# A nanobody against a putative pre-16S rRNA nuclease

The target was a putative pre-16S rRNA nuclease from Chloroflexota, possibly a single domain of the full protein. Its binding site comprised a strand, neighbouring helices and an aromatic stretch of the C-terminal tail.

Target sequence: MEAIVKYLGLDIGDKRVGVACGDAEVRIATPLQVIARGTIEQDARALAQIAREYDAAHLIVGLPRNMDGTQGAQANAVIAYAQNIARALDLPLTLWDERLTTVEATRRTHETGARGKKSRRNLDAIAAAVILQDFLDSQLGQATEDTGDTEGVGKDEAFFAS

Starting nanobody: QVQLQESGGGLVQAGGSLRLSCAASGRTGSLNTIGWFRQAPGKEREFVTAINLIVDTTNYADSVKGRFTISRDNAKNTAYLQMNSLKPEDTAVYYCAGSDIFLALRSKDFDYWGQGTQVTVSS

Co-folded model of the target and the binder:
């Protein structure tokens, strides 16, 4: 009997981590909460508690690459943090390229209607959900891409940048 | 899903070289690792090499270190295995494998597999 894989999606910022959940069956990402960053140990404890509550078995973390595909200081910091969290939680990690998601457009849209610190925290959880949703959609869309009959799926994406 | 197709296998004399290609298609944006495994007759499939697509770090089995090089061409959605100084013991079916997992090294960490390409090294 194969258990349904459950995911946590993370949007890792300098001061906050947005958290979302979803699974391989329903394939809907739901924003959960935002964690204020402390030490890596404090953050890992908070994220481990969330992972246990939602029975998460796999971390999906947004990777904020530059638009040209290069990795700047922000991306390197996210990679290092995500590796530490994944190791502490003993969970598989996938980094997901944010250039191919709507996360930035989503942040802009919500910023025009949102004010203050609490509204920005909601945006971080929503961003995590967008990241996770795009990953979940890629898994379903990948199942439909092998015949060449599918429409609207990118065909010219670079091998390691899509 | 991700589809992988190997090419470039064949017959080569000991000491020679071959370059294997692994063309990827589908939604490749989830791939974090791509690697090569091989299986000789009567043996279990074994790890050869892998490259982390996020940070470009590489890992090699001790038996191929210094002779084999993994690389990639993002524009062609293709990974390569350059095999130099080939030995008869390198004879095997070579499989390209892909994973969504950031640090994939074990066979069970890979969800996407090519059909394999035969490499035969004559003495």
């Amino acid at each position: 009997m194969e258990a349904i894989v459950k995911y946590l999606g993370l949007d890792i910022g300098d001061k906050r981590v947005g958290v979302a959940c979803g699974d391989a069956e329903v394939r809907i990402a739901t924003p959960l909460q935002v964690i204020a960053r402390g030490t890596i140990e404090q953050d890992a404890r908070a994220l481990a508690q969330i992972a246990r509550e939602y029975d998460a078995a796999h971390l999906i973390v947004g990777l904020p690459r530059n638009m040209d595909g290069t990795q700047g200081a922000q991306a390197n910091a996210v990679i290092a943090y995500a590796q530490n969290i994944a190791r502490a939680l003993d969970l598989p990690l996938t980094l997901w390229d944010e250039r191919l998601t709507t996360v930035e457009a989503t942040r802009r849209t919500h910023e025009t209607g949102a004010r203050g610190k609490k509204s920005r925290r909601n945006l971080d959880a929503i961003a995590a959900a967008v990241i996770l949703q795009d990953f979940l959609d890629s898994q379903l869309g990948q199942a439909t891409e092998d015949t060449g009959d599918t429409e609207g799926v990118g065909k010219d994406e670079a091998f390691f940048a899509s | 899903q991700v589809q992988l197709q190997e090419s470039g296998g064949g017959l080569v004399q000991a000491g020679g070289s071959l370059r294997l290609s692994c063309a990827a298609s589908g939604r490749t944006g989830s791939l974090n690792t791509i690697g090569w495994f091989r299986q000789a007759p009567g043996k279990e499939r074994e790890f050869v090499t892998a490259i982390n697509l996020i940070v470009d770090t590489t890992n090699y089995a001790d038996s191929v270190k210094g002779r084999f090089t993994i690389s990639r061409d993002n524009a062609k959605n293709t990974a390569y295995l350059q095999m130099n100084s080939l030995k008869p013991e390198d004879t095997a079916v070579y499989y390209c494998a892909g994973s969504d997992i950031f640090l994939a090294l074990r066979s069970k960490d890979f969800d996407y597999w090519g059909q394999g390409t035969q490499v035969t090294v004559s003495s």

Nothing was measured at the bench: all structures and effects on binding were computed predictions. Residues are numbered sequentially along each chain, rather than by an antibody convention.

Initially, the binder's CDR3 lay against the target's strand at Leu93 to Leu95, CDR2 reached its helix at Ile79, and CDR1 and nearby framework residues gathered around its Phe159 and Phe160. Each variant was made from the best design so far, called the baseline.

## CDR3 along the target's strand

D100L/D111A, both in CDR3, strengthened predicted binding. The binder's Asp100 had hydrogen-bonded to target Gln139; leucine gave that up but kept the backbone hydrogen bond to target Thr94. Binder position 111 had no stable contact before or after, and the pose shifted. Shedding negative charge may have suited the target's acidic tail, though neither edit was tested alone. Both were carried forward.

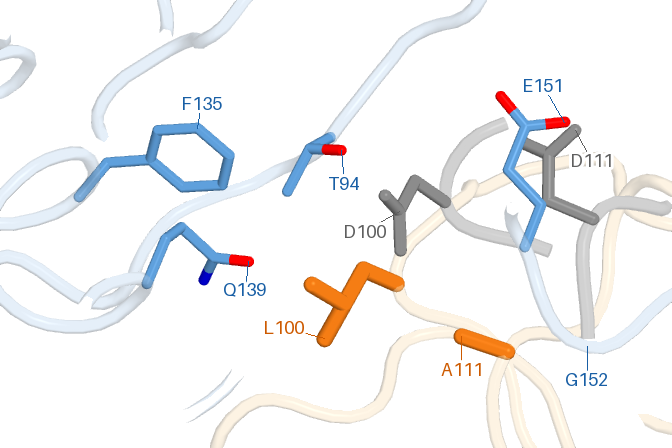
D100L/D111A, with old side chains in gray, new ones in orange, and target residues, including Thr94, Phe135 and Gln139, in blue. Throughout, dashed lines are the polar contacts of just the one model drawn; only those that persist from model to model count as bonds in the text.

With F102T/D109R, also in CDR3, the prediction was much looser binding. The binder's Phe102 had rested against target Ile79, Gln83, Leu93 and Leu95, its backbone hydrogen-bonded to that of Leu93, while binder Asp109 had no regular partner. The variant could not be placed reliably. Threonine was plausibly too small to span strand and helix, but the charge reversal could also have contributed.

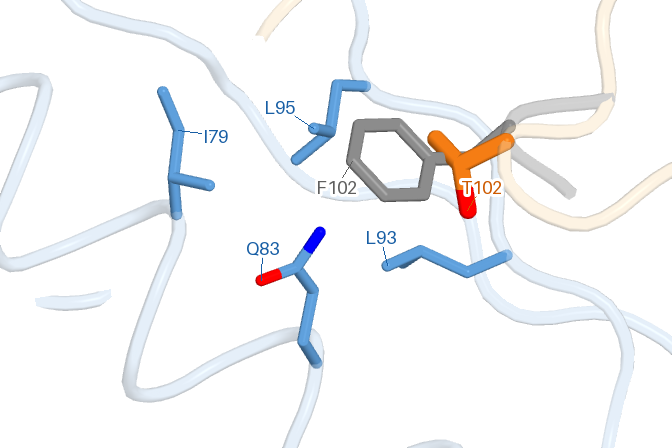
F102T beside target Ile79, Gln83, Leu93 and Leu95.

Predicted affinity after A111G stood level with that of the baseline. Neither alanine nor glycine engaged the target consistently, and a hydrogen bond from binder Gln1 to the backbone of target Gly141 disappeared at no evident cost. The methyl group seemed to matter little, and the binder kept Ala111.

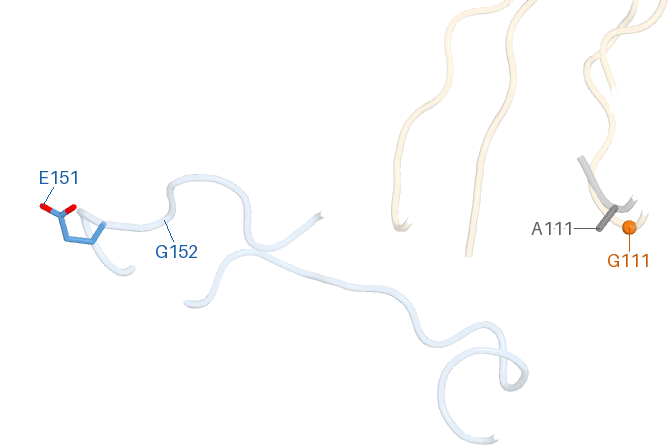
A111G with target Glu151 and Gly152.

Once F110V was introduced in CDR3, the modelled binder held the target more loosely. Its Phe110 had made no lasting contact, and valine only grazed target Glu145. However, the pose moved, and binder Phe102 lost target Ile79 while other contacts formed. The large ring may have supported the loop's shape from within the nanobody.

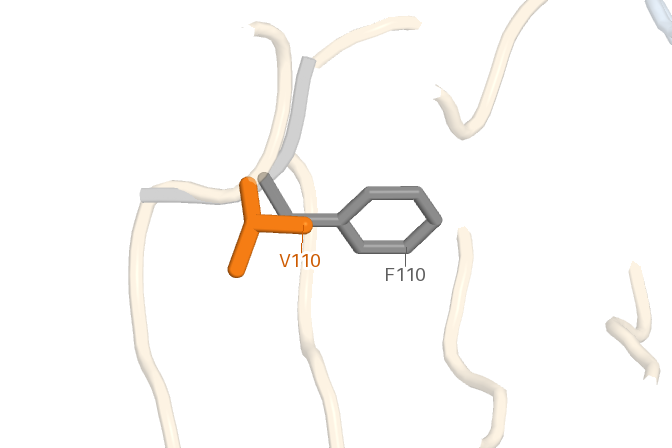
F110V, with the old binder superimposed on the new pose and no target residue near enough to draw.

The L100I/Y112S variant was predicted to bind about as well as the baseline. In a shifted pose, binder Ile100 retained the backbone hydrogen bond to target Thr94 and added packing against target Phe135. At the end of CDR3, serine gave up Tyr112's hydrogen bond and packing with target Gln142. Gain and loss may have cancelled, and neither edit was kept.

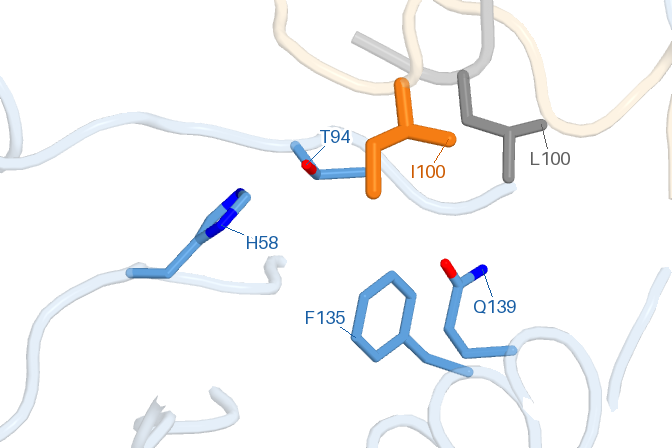
L100I among target His58, Thr94, Phe135 and Gln139.

D109K/A111E greatly weakened computed binding. Neither binder position had held the target before; now lysine brushed target Pro92 and glutamate found no partner. Binder Leu100 gained target Phe135, while binder Phe102 lost target Ile79 and binder Gln1 lost its hydrogen bond. These modest changes hardly explained so large a drop. Asp109 may have helped organize CDR3, or restoring an acid at 111 may have been costly.

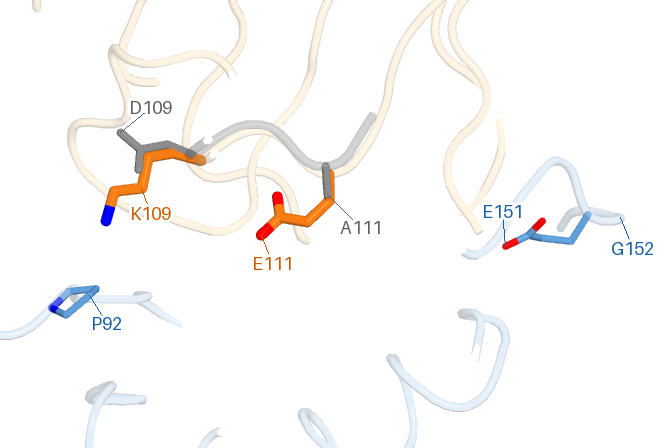
D109K/A111E with target Pro92, Glu151 and Gly152.

## Where the loops meet the strand and helix

Introducing V55F/F102Q gave far looser predicted binding. The binder's Val55, in CDR2, and Phe102 had both leaned on target Ile79, and afterwards no dependable pose emerged. Polar glutamine would be a poor match for this largely hydrophobic patch, although crowding by the new ring at 55 could not be excluded.

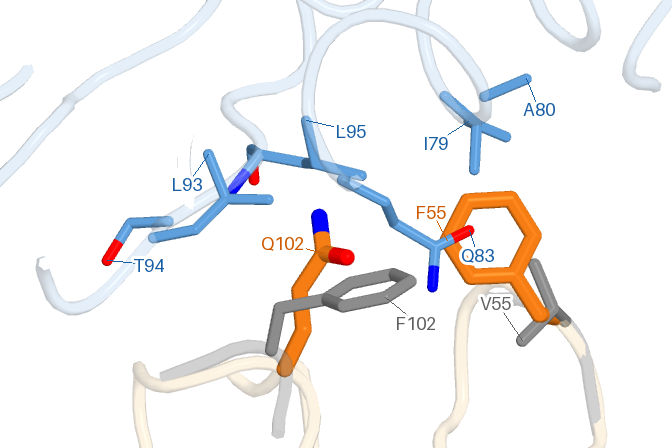
V55F/F102Q laid onto the earlier design's pose, near target Ile79, Gln83, Leu93 and Leu95.

After N32Q/F110Y, computed affinity fell below the baseline's. In CDR1, glutamine preserved Asn32's hydrogen bond to the backbone of target Leu95 and added packing against target Thr94 and Leu95. Binder Tyr110, like the phenylalanine, had no persistent contact. The pose shifted, and binder Ile54 came away from target Ile79. Either edit could have unsettled the fit, despite the extra local packing.

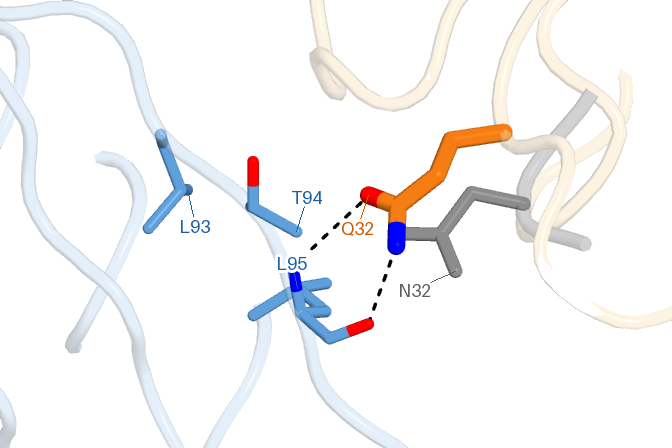
N32Q alongside target Leu93, Thr94 and Leu95.

With N32L/K108N in place, the binder was expected to hold the target far more loosely. No convincing complex was obtained. Leucine's side chain cannot hydrogen-bond, so losing the link from binder Asn32 to the backbone of target Leu95 was a reasonable suspect. Lys108 in CDR3 had lacked a stable contact, but its replacement could still have mattered.

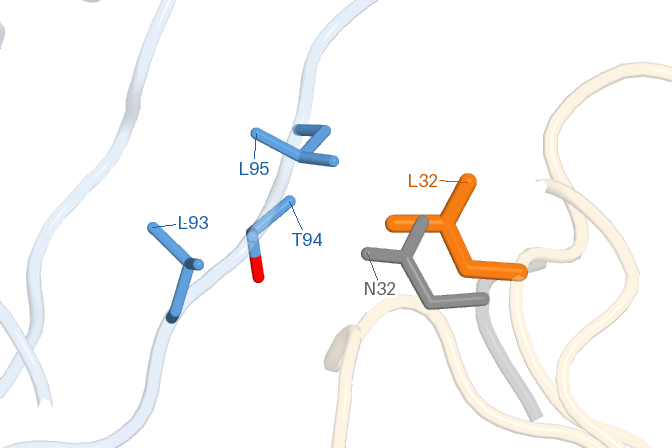
N32L alongside target Leu93, Thr94 and Leu95.

## CDR1 between helix and tail

The G29L/V55I variant was predicted to bind more tightly than the baseline. Where Gly29 in CDR1 had made no sustained contact, leucine reached the target's helical Leu100 and Glu157 in its tail. Binder Ile55 lay against target Ile79, as valine had. The new packing at 29 was the more visible explanation, though the edits were not separated. Both joined the baseline.

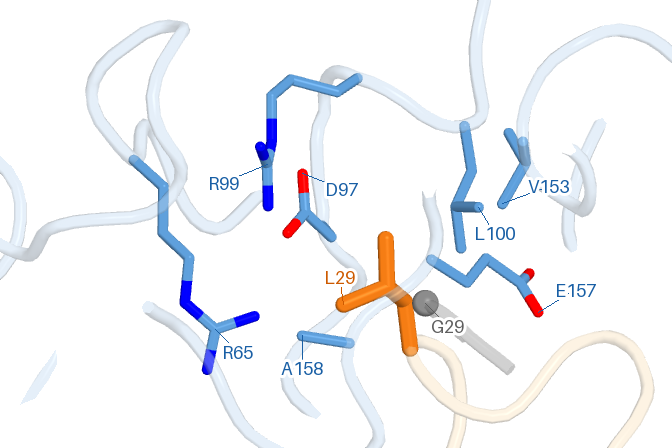
G29L with nearby target residues, including Leu100, Val153 and Glu157.

R27N/L29S, both in CDR1, weakened modelled binding. The binder's Arg27 had formed a salt bridge with target Asp134, whereas asparagine only skimmed target Ser138. Serine hydrogen-bonded to target Glu157 but gave up leucine's packing there and on target Leu100. Binder Ile54 also lost target Leu63. The new polar contact apparently could not repay the combined losses.

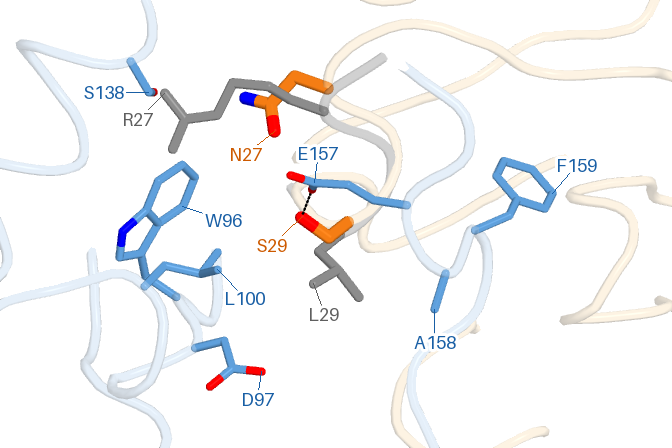
R27N/L29S with target residues including Leu100, Ser138 and Glu157.

When L29F/D109Y was introduced, predicted binding became much looser. Binder Phe29 still met target Leu100 but no longer Glu157, and binder Thr28 lost a hydrogen bond to the backbone of target Ala158. Tyrosine at 109 found no steady partner. The ring at 29 may have fitted poorly, but replacing binder Asp109 had again coincided with a large drop, suggesting an indirect role for it.

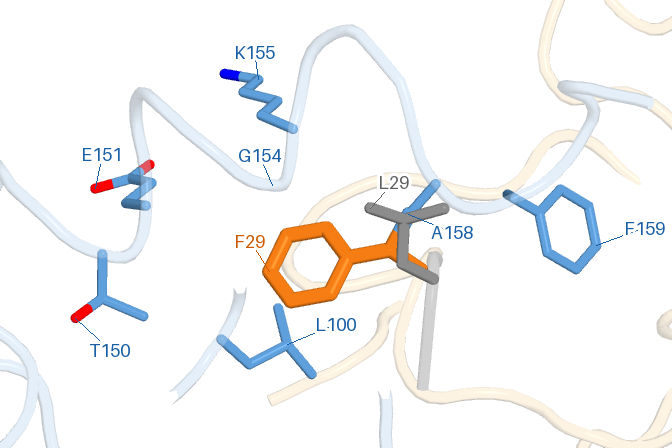
L29F near target Leu100, Lys155, Ala158 and Phe159.

## CDR3 beside the helix

Computed affinity after F102S stood far below that of the baseline. Serine kept the backbone hydrogen bond and packing with target Leu93, but lost the ring's contacts with target Gln83 and Leu95. Binder Thr28 also lost its bond to target Ala158. This edit isolated position 102: backbone pairing appeared insufficient without a large side chain bridging strand and helix.

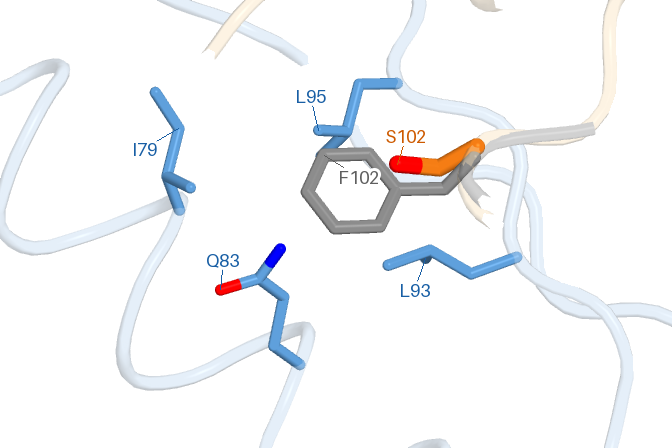
F102S beside target Ile79, Gln83, Leu93 and Leu95.

Once L103N was made, the binder was predicted to grip the target more tightly. Neither residue at this CDR3 position touched the target consistently, although binder Ile101 gained packing against target His58. Direct contacts therefore did not explain the improvement; a polar residue may have suited an exposed position or altered the loop's shape. Asn103 entered the baseline.

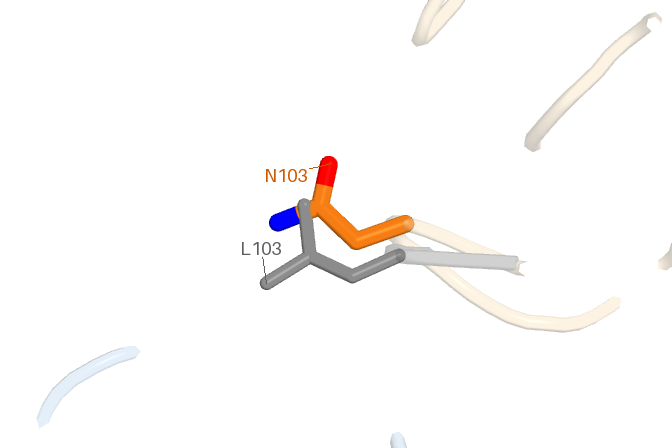
L103N, with no target residue close enough to show.

## CDR1 and its neighbouring loops

The L29G/I55G variant came out looser than the baseline in the prediction. The binder's Leu29 had nestled against target Leu100 and Val153, while its Ile55 had only brushed the target's helix; both glycines made glancing contact at most. The pose shifted, breaking binder Ile54's backbone hydrogen bond to target Gln71 and parting binder Leu100 from target Trp96. Lost packing and greater loop flexibility were both plausible causes.

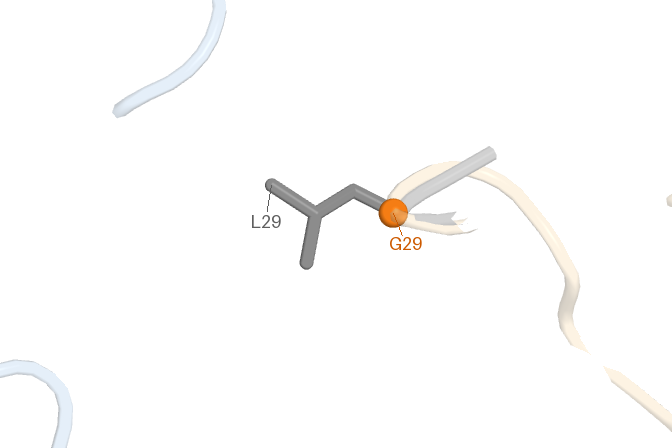
L29G, with the old binder superimposed on the new pose and no target residue within drawing range.

L31W/F102I sharply weakened predicted binding. In CDR1, Leu31 had touched target Phe159, whereas tryptophan met Phe160. Binder Ile102 retained the strand contacts but not target Gln83. As the pose moved, some contacts formed, but the binder's Arg27, Leu29 and Ile34 lost target Asp134, Leu100 and Phe159, respectively. Tryptophan may have displaced CDR1, isoleucine may have been too short to reach the helix, or both.

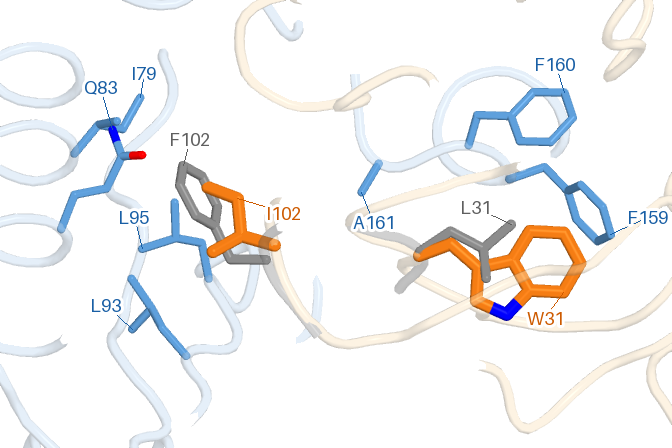
L31W/F102I with target residues including Gln83, Leu93, Leu95, Phe159 and Phe160.

With R27P/L29I, modelled binding held about steady. Proline gave up the salt bridge to target Asp134 and scarcely reached target Lys155. Isoleucine kept contact with target Leu100 but not Val153, while binder Thr28 gained a hydrogen bond to the backbone of target Glu157. The salt bridge thus seemed dispensable in this setting, and the baseline stayed unchanged.

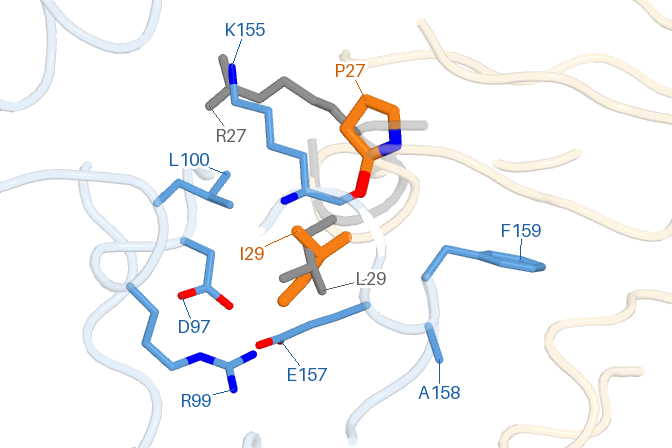
R27P/L29I near target Leu100, Lys155, Glu157 and Phe159.

## The whole interface

The best design was the one completed by L103N. It carried G29L/V55I/D100L/L103N/D111A and was predicted to bind far better than the starting nanobody.

Final sequence: QVQLQESGGGLVQAGGSLRLSCAASGRTLSLNTIGWFRQAPGKEREFVTAINLIIDTTNYADSVKGRFTISRDNAKNTAYLQMNSLKPEDTAVYYCAGSLIFNALRSKDFAYWGQGTQVTVSS

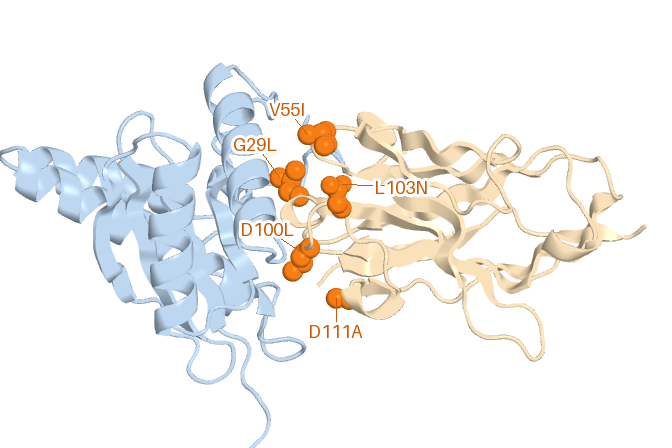
The final complex, with the target in pale blue, the binder in pale orange, and side chains that differ from the start as orange spheres.

The predictions favored a binder that combined hydrogen bonds along the target's strand with hydrophobic packing beside it. The clearest requirement was the binder's Phe102, which paired with the backbone of target Leu93 and reached across to Gln83 and Leu95. Binder Asn32 and Leu100 supplied further hydrogen bonds to the strand, with Ile54 and Ile101 packing nearby. The target's Phe159 and Phe160 were enclosed by the binder's Leu31, Ile34 and Leu53 and its framework Ala24, Arg72, Asn74 and Asn77, although most of these were never varied.

They also favored a branched aliphatic side chain at binder position 29 facing target Leu100, aliphatic residues at 55 and 100, asparagine at 103, and a small neutral residue at 111. Several of these preferences rested on paired edits. The changes to avoid were shrinking the binder's Phe102 or Phe110 and, less certainly, replacing Asn32 or Asp109 or putting bulky rings at 29 and 31. Even CDR3 residues with no steady hold on the target could affect predicted binding, so they deserved as much care as those in the interface.